User: An arginine sits in a loop of the head-tail joining protein, at a site otherwise built largely from strands and a short helix. How does this nanobody meet it?

Target: MILMAANFKPSDFSRKVELGSPQSHKTGAGINITSFVPAYSLHFKQQKRTLTQQYTLVGTRLDNSITVIVRHDVRNASQQQARIDGIVYDISDISPDDSNDAIRYDYLTLVKTTKGA

Starting nanobody: QVQLVESGGGLVQAGGSLRLSCAASGFTGVIRAMAWFRRAPGKEREFVAAIYTIYGVTFYTDSVKGRFTISRDHAKNTVSLQMNSLRPEDTAVYYCAAAPDRFYYDRPERYAYWGQGTRVTVSA

The two are predicted to dock like this:
């Protein structure tokens, strides 16, 4: 895949994503519950998909995924989940951009958390 | 078809070292996580170590931190587990696992592909 060099404006990153990990706890009833525990937030831009790009994902595990772009942060690589507007996603992939700039970005592929894990 | 093949198991004295290897073949896509799990006699399979392939971030269960090192040779699509300062409680069958996603690295149900295992015995 050939990517154009990233040409993002600061205003493109107006929304926030919380990054973190799951933590399991037992309830008073003895049931294990896994919940999202945020560690930090970053501003992000959601990468739009063309209709053709979306059709290539139909029927795959990425069918309902989104890709968000954040500034590179050394902490990103170890995070397992993200939360946007109260919705928790699993981080399926983290990819760097190929830009030659000093400012680098991480592309996070997010998939809504499925039932029970 | 996808195959994971472990090697390097054997019998070793306590305090000794072993290096396990796992060769992966037949993948049509990118592997984003690889891991080692182990099953001791009479026990459940437990997480040992994992590596996320893109940035090389590693994770370990507490009982092996400082003694075991997971590493990956991306050119050969191989993951290794260097096991130092082995103890009798490390005796187990060690399984290599791989996933196309980097979900929960320590949950065996998240790994799509598994090897058949290699036996490690640590004598007192």
């Amino acid at each position: 895949m050939i990517l154009m060099a990233a040409n993002f404006k600061p205003s493109d990153f107006s929304r926030k994503v919380e990054l973190g990990s799951p933590q399991s706890h037992k309830t008073g009833a003895g049931i294990n519950i896994t919940s999202f525990v945020p560690a930090y937030s970053l501003h992000f831009k959601q990468q739009k998909r063309t209709l053709t790009q979306q059709y290539t994902l139909v029927g795959t595990r990425l069918d309902n995924s989104i890709t968000v772009i954040v500034r590179h942060d050394v902490r990103n690589a170890s995070q397992q989940q993200a939360r946007i507007d109260g919705i928790v996603y699993d981080i399926s992939d983290i990819s760097p951009d190929d830009s030659n700039d000093a400012i680098r970005y991480d592309y996070l592929t997010l998939v809504k958390t499925t039932k029970g894990a | 078809q996808v195959q994971l093949v472990e090697s390097g198991g054997g019998l070793v004295q306590a305090g000794g070292s072993l290096r396990l290897s796992c060769a992966a073949s037949g993948f049509t896509g990118v592997i984003r996580a690889m891991a080692w799990f182990r099953r001791a006699p009479g026990k459940e399979r437990e997480f040992v170590a994992a590596i996320y392939t893109i940035y090389g971030v590693t994770f370990y269960t507490d009982s092996v931190k400082g003694r075991f090192t997971i590493s990956r040779d991306h050119a050969k699509n191989t993951v290794s587990l260097q096991m130092n300062s082995l103890r009798p409680e490390d005796t187990a069958v060690y399984y290599c696992a791989a996933a196309p996603d980097r979900f929960y690295y320590d949950r065996p149900e998240r790994y799509a592909y598994w090897g058949q295992g290699t036996r490690v015995t640590v004598s007192a």

Reply: That arginine, target R61, pairs with binder D101 in CDR3, numbering sequentially along each chain. Binder R102 lies along target I91 to I94, while CDR2 covers target A77, S78 and P96. All structures here are predicted, and every effect rests on a computed assessment of the interface, not a measurement.

User: Each trial mutates the best design so far, the parent. What does F59Q/P100Q/F103I do?

Reply: It ranks lower. In the parent, F59 rests on target S78, P100 on target R61, and F103 on target D90 to S92. The variant cannot be placed reliably, so lost packing is only a possible cause.

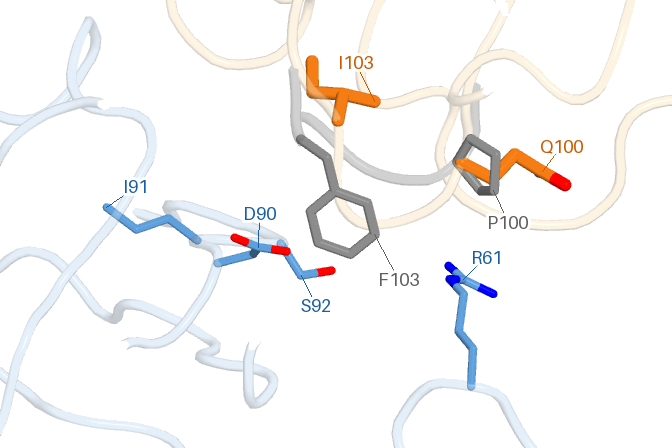
F103I and P100Q overlaid on the parent's pose near target R61 and D90 to S92, with old side chains gray, new ones orange and target residues blue. Each close-up shows one of several predicted models, with close polar atoms joined by dashes; the text counts only contacts that most of the models share.

User: And Y52N/Y55W?

Reply: Predicted binding is weaker. Binder Y52 only grazes the target, but Y55 sits among target H72, A77, I94 and P96 and hydrogen-bonds to D106. Tryptophan may fit poorly there, though no dependable pose confirms it.

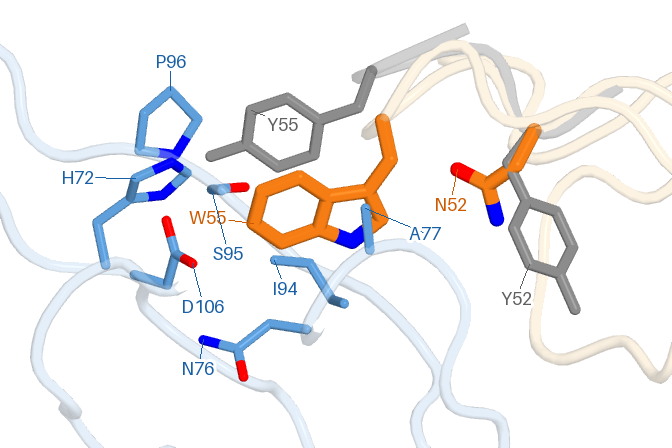
Y55W and Y52N overlaid near target H72, A77, P96 and D106.

User: What about V30S/F103A?

Reply: This ranks higher and becomes the parent. Binder position 30 makes no lasting contact either way. A103 still touches target D90 but gives up I91 and S92. Elsewhere, binder Y104 and R107 gain hydrogen bonds to target Q80 and S24, and binder R32 no longer sits near the like charge of target R61. Binder Y55 loses target H72, and binder R102 its backbone pairing with target S92. The loop may settle better overall, but neither mutation is tested alone.

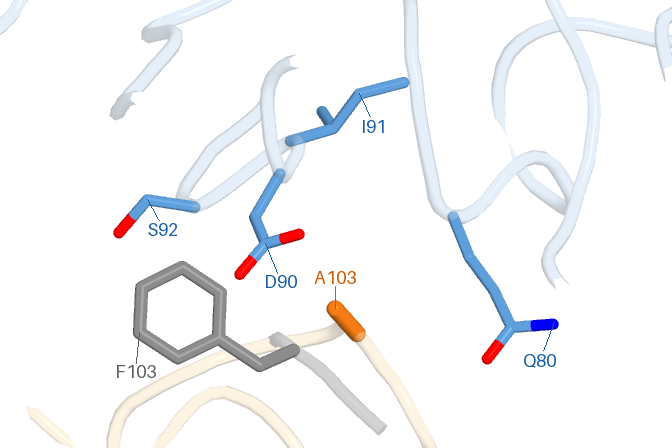
F103A beside target Q80, D90, I91 and S92.

User: How does Y55V/Y104F/R107K fare?

Reply: It is expected to enhance affinity, and all three mutations carry forward. Binder V55 keeps the contacts with target A77 and P96. Lacking a hydroxyl, F104 trades a hydrogen bond to target Q81 for packing against Q81 and T34, while staying on P22. Binder K107 merely brushes target S24, where arginine bonded to S24 and T34. Added packing, including binder R102 against target D93, may outweigh the lost bonds.

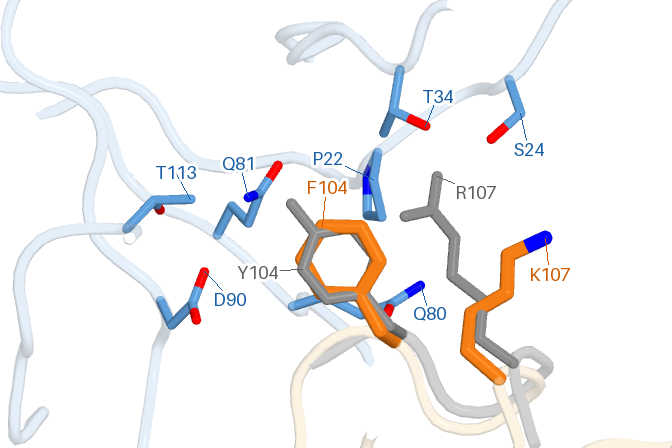
Y104F and R107K with target P22, S24, T34 and Q81.

User: F59T/F104R/K107E?

Reply: Predicted binding is much weaker, with no reliable pose. The mutations remove the rings lying against target S78 and P22, and a charged arginine probably replaces the latter poorly.

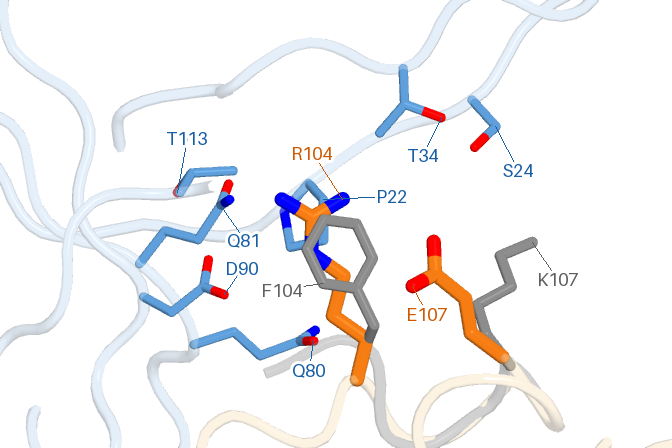
F104R and K107E on the parent's pose, near target P22, S24 and T34.

User: What happens with G29D/V57A/D101I/R102N?

Reply: It ranks far lower. Isoleucine cannot reproduce binder D101's salt bridge to target R61, and asparagine is probably too short to reach the backbone of target A77 and Q79 as R102 does. This is inferred from the parent, since the variant's placement is uncertain.

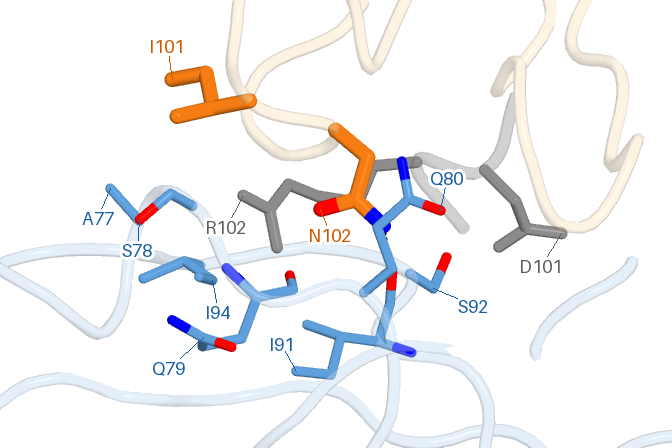
R102N and D101I near target A77, Q79, I91 and S92.

User: And V57G/D101N/Y105F?

Reply: This is a much poorer predicted binder, without a trustworthy pose. Asparagine keeps roughly aspartate's shape but lacks the charge that suits target R61, and glycine removes the side chain covering target A77 and S78. Either could matter, as could the altered ring beside target Q80.

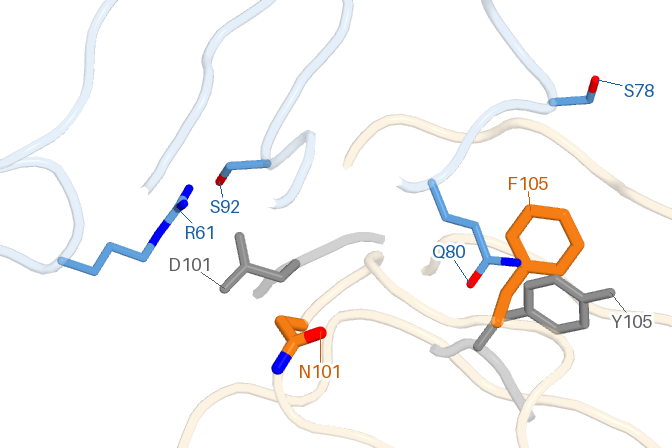
D101N and Y105F with target R61, S78, Q80 and S92.

User: What does I54Y/V57N do in CDR2?

Reply: It ranks far worse. Binder I54 only skims target D93, I94 and P96, while V57 rests on the target helix. The new geometry is unclear, but tyrosine might crowd the strand, or polar asparagine might suit the helix less than valine.

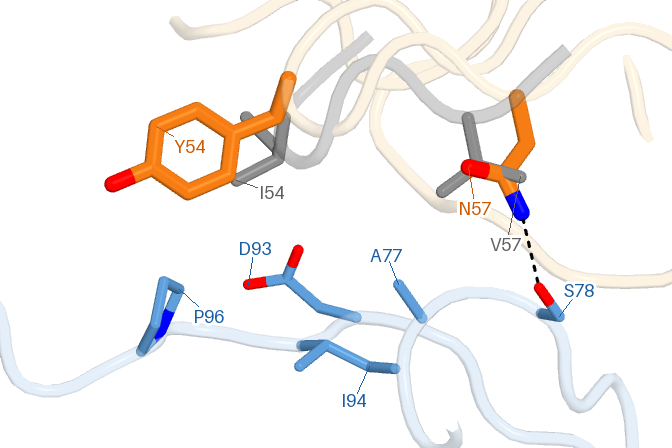
V57N and I54Y beside target A77, S78, I94 and P96.

User: Y52H/I54L/D101Q/F104H?

Reply: These mutations are expected to reduce affinity sharply, and no convincing complex emerges. The charge facing target R61 disappears, and smaller, polar histidines replace the rings on target S78 and P22. Their separate effects are unknown.

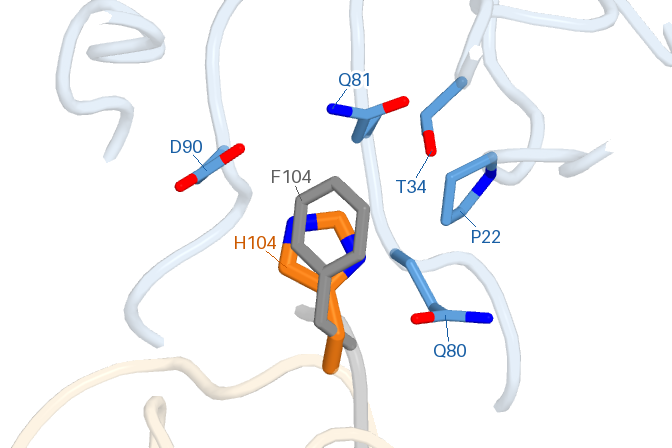
F104H overlaid near target P22, T34 and Q81.

User: How about F59Y/R102L/Y105F?

Reply: Predicted binding is far weaker. Two mutations just add or remove a hydroxyl, whereas leucine loses the group that donates hydrogen bonds to the backbone of target A77 and Q79. That makes R102L a plausible cause, though it is not isolated and the pose is unresolved.

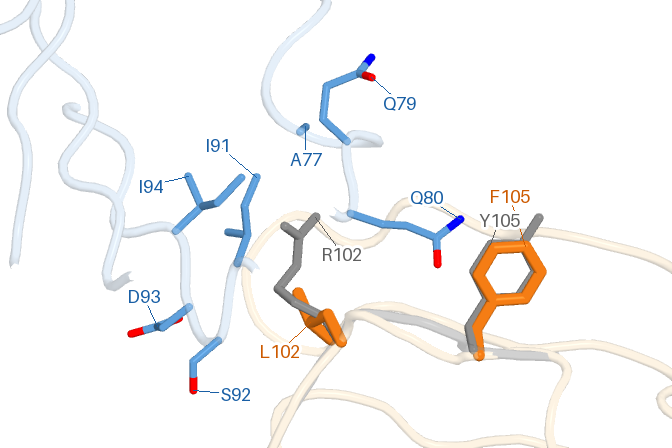
R102L and Y105F on the parent's pose, with target A77, Q79, Q80 and I91 to I94.

User: And V57G/P100Q/F104H/R110Y?

Reply: The variant ranks much lower and has no settled placement. In the parent, these positions touch the target's helix, R61, P22 and D90 respectively, so several parts of the interface may suffer together.

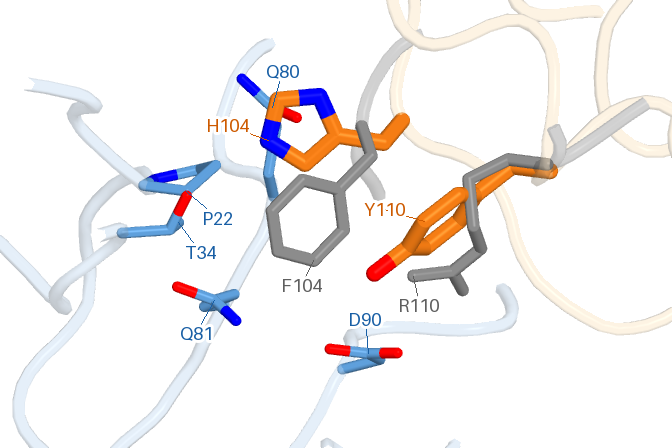
F104H and R110Y overlaid beside target P22, Q81 and D90.

User: What comes of Y52F/D101R/R110G?

Reply: A far poorer predicted binder. The parent's salt bridges to target R61 and D90 both lose their binder partners. Arginine at 101 may also repel R61, although the modelled complex is too uncertain to show it.

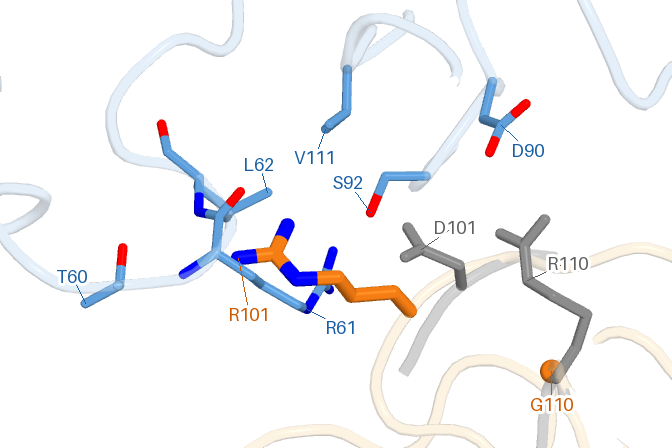
D101R and R110G on the parent's pose, near target R61, D90 and S92.

User: P100D/A103G/F104Y/R110Y?

Reply: It ranks far worse. Binder P100 lies against target R61 and bonds to it through the backbone, and A103 touches target Q80 and D90. Removing proline while adding glycine could loosen CDR3, but there is no firm pose to check.

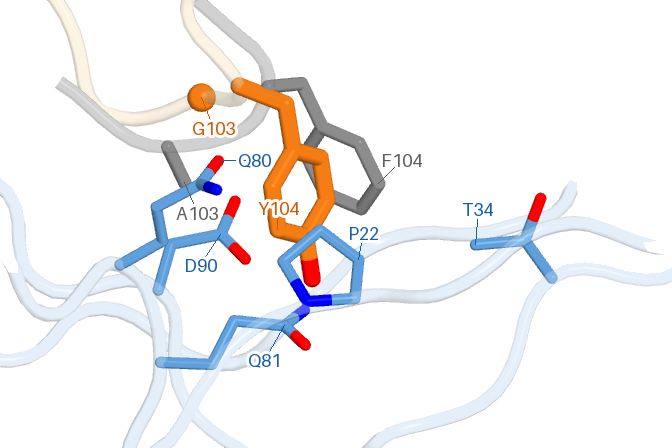
F104Y and A103G overlaid near target P22, Q80, Q81 and D90.

User: What about Y52I/V55Y/P100N/D101R?

Reply: Expected affinity drops steeply, and the binder's position is undetermined. Both binder residues that hold target R61 change, one to a like charge, which may be the trouble. Binder Y52's ring on target S78 also goes.

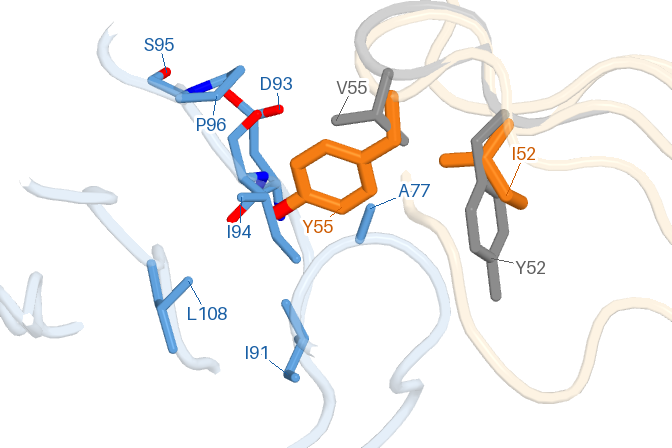
V55Y and Y52I overlaid beside target A77, I94 and P96.

User: And I54S/D101R/A103P/F104Y?

Reply: It ranks much lower, with no credible pose. The charge facing target R61 is reversed again, and proline may distort the binder's backbone next to R102.

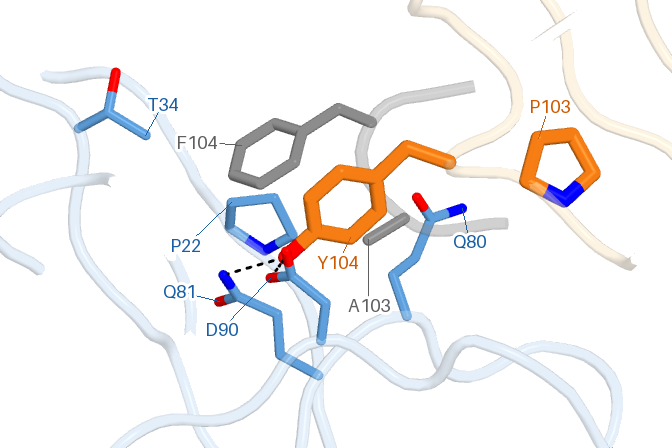
F104Y and A103P with target P22, Q80, Q81 and D90.

User: How does G29S/V55Y/F104Y/R110Y fare?

Reply: Predicted binding is stronger, making this the parent. Binder Y55 keeps valine's contacts, extends to target H72 and I94, and hydrogen-bonds to D106. Binder Y104 leaves target P22 and T34 to hydrogen-bond with Q81 and D90. Neither S29 nor Y110 holds a steady contact, so the salt bridge to target D90 is gone, but binder R102 gains bonds to the backbone of target I91 and S92.

The tyrosines at 55 and 104 plausibly suit their acidic neighbours, though no single mutation can take the credit. V55Y, F104Y and R110Y all appear in much poorer variants too, which suggests that their companions caused those losses.

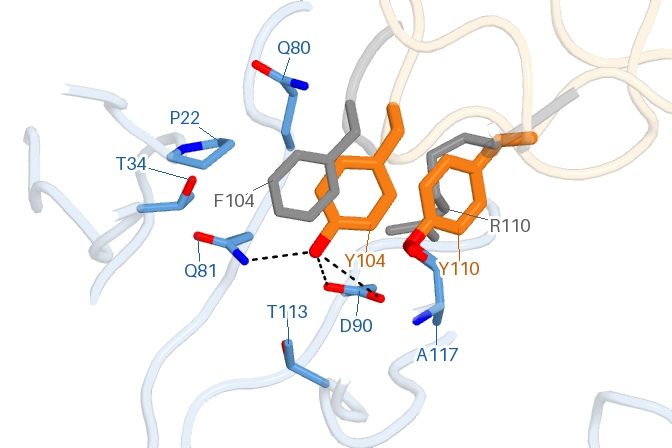
F104Y and R110Y near target P22, T34, Q81 and D90.

User: What does D101R/R102N do?

Reply: It is expected to reduce affinity greatly. In the parent, D101 engages target R61 and S92, while R102 links the backbone of target A77 and Q79 to the strand at I91 and S92. The variant has no reliable pose, consistent with losing both anchors.

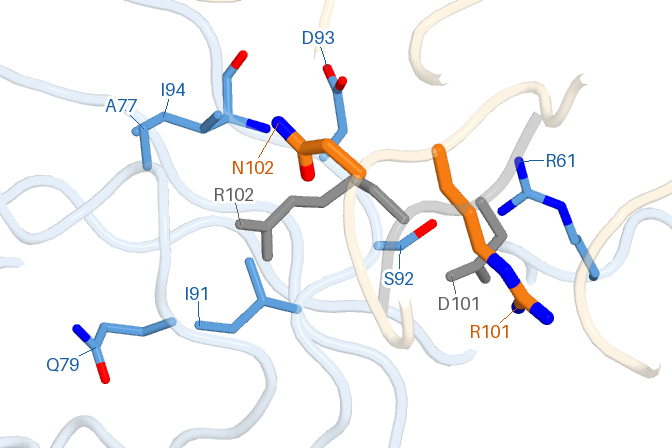
R102N and D101R with target R61, A77, Q79 and I91 to I94.

User: Which design ranks best overall?

Reply: The one carrying G29S/V30S/F103A/R107K/R110Y relative to the start: QVQLVESGGGLVQAGGSLRLSCAASGFTSSIRAMAWFRRAPGKEREFVAAIYTIYGVTFYTDSVKGRFTISRDHAKNTVSLQMNSLRPEDTAVYYCAAAPDRAYYDKPEYYAYWGQGTRVTVSA

It ranks far higher than the starting nanobody, and its predicted interface is moderately confident. Binder positions 55 and 104 are tyrosines again, as they were at the outset.

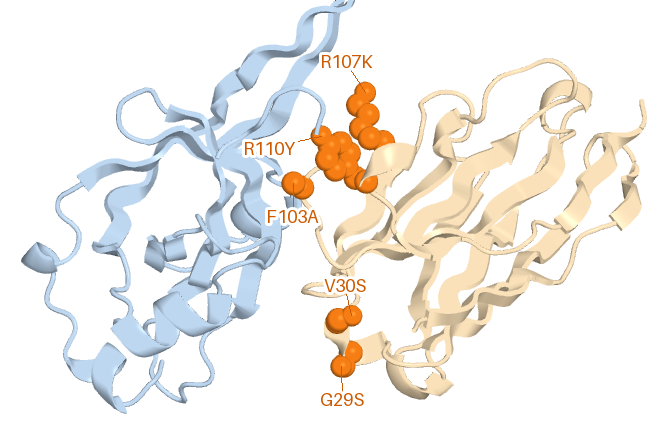
The whole complex, with the target pale blue, the binder pale orange and side chains that differ from the start as orange spheres.

User: So what does this target want from a binder?

Reply: The predictions favor aspartate at binder position 101, facing target R61 and S92, and arginine at 102, long enough to lie along the strand and bond to the backbone around the helix. Every variant that changes either ranks far lower, though always with other mutations present. Around them, the favored loop has proline at 100, a small alanine at 103, tyrosine or phenylalanine at 104 near target Q81, and tyrosine at 105 on target Q80.

In CDR2, the best design has tyrosine at 55 reaching target D106, although valine is also accommodated, and binder Y52, V57 and F59 cover target A77 and S78. Binder R32 pairs with target D93, whereas the salt bridge from position 110 appears dispensable. The predictions argue against neutral or positive residues at 101, shorter side chains at 102, replacing P100 or V57, and histidine or arginine at 104.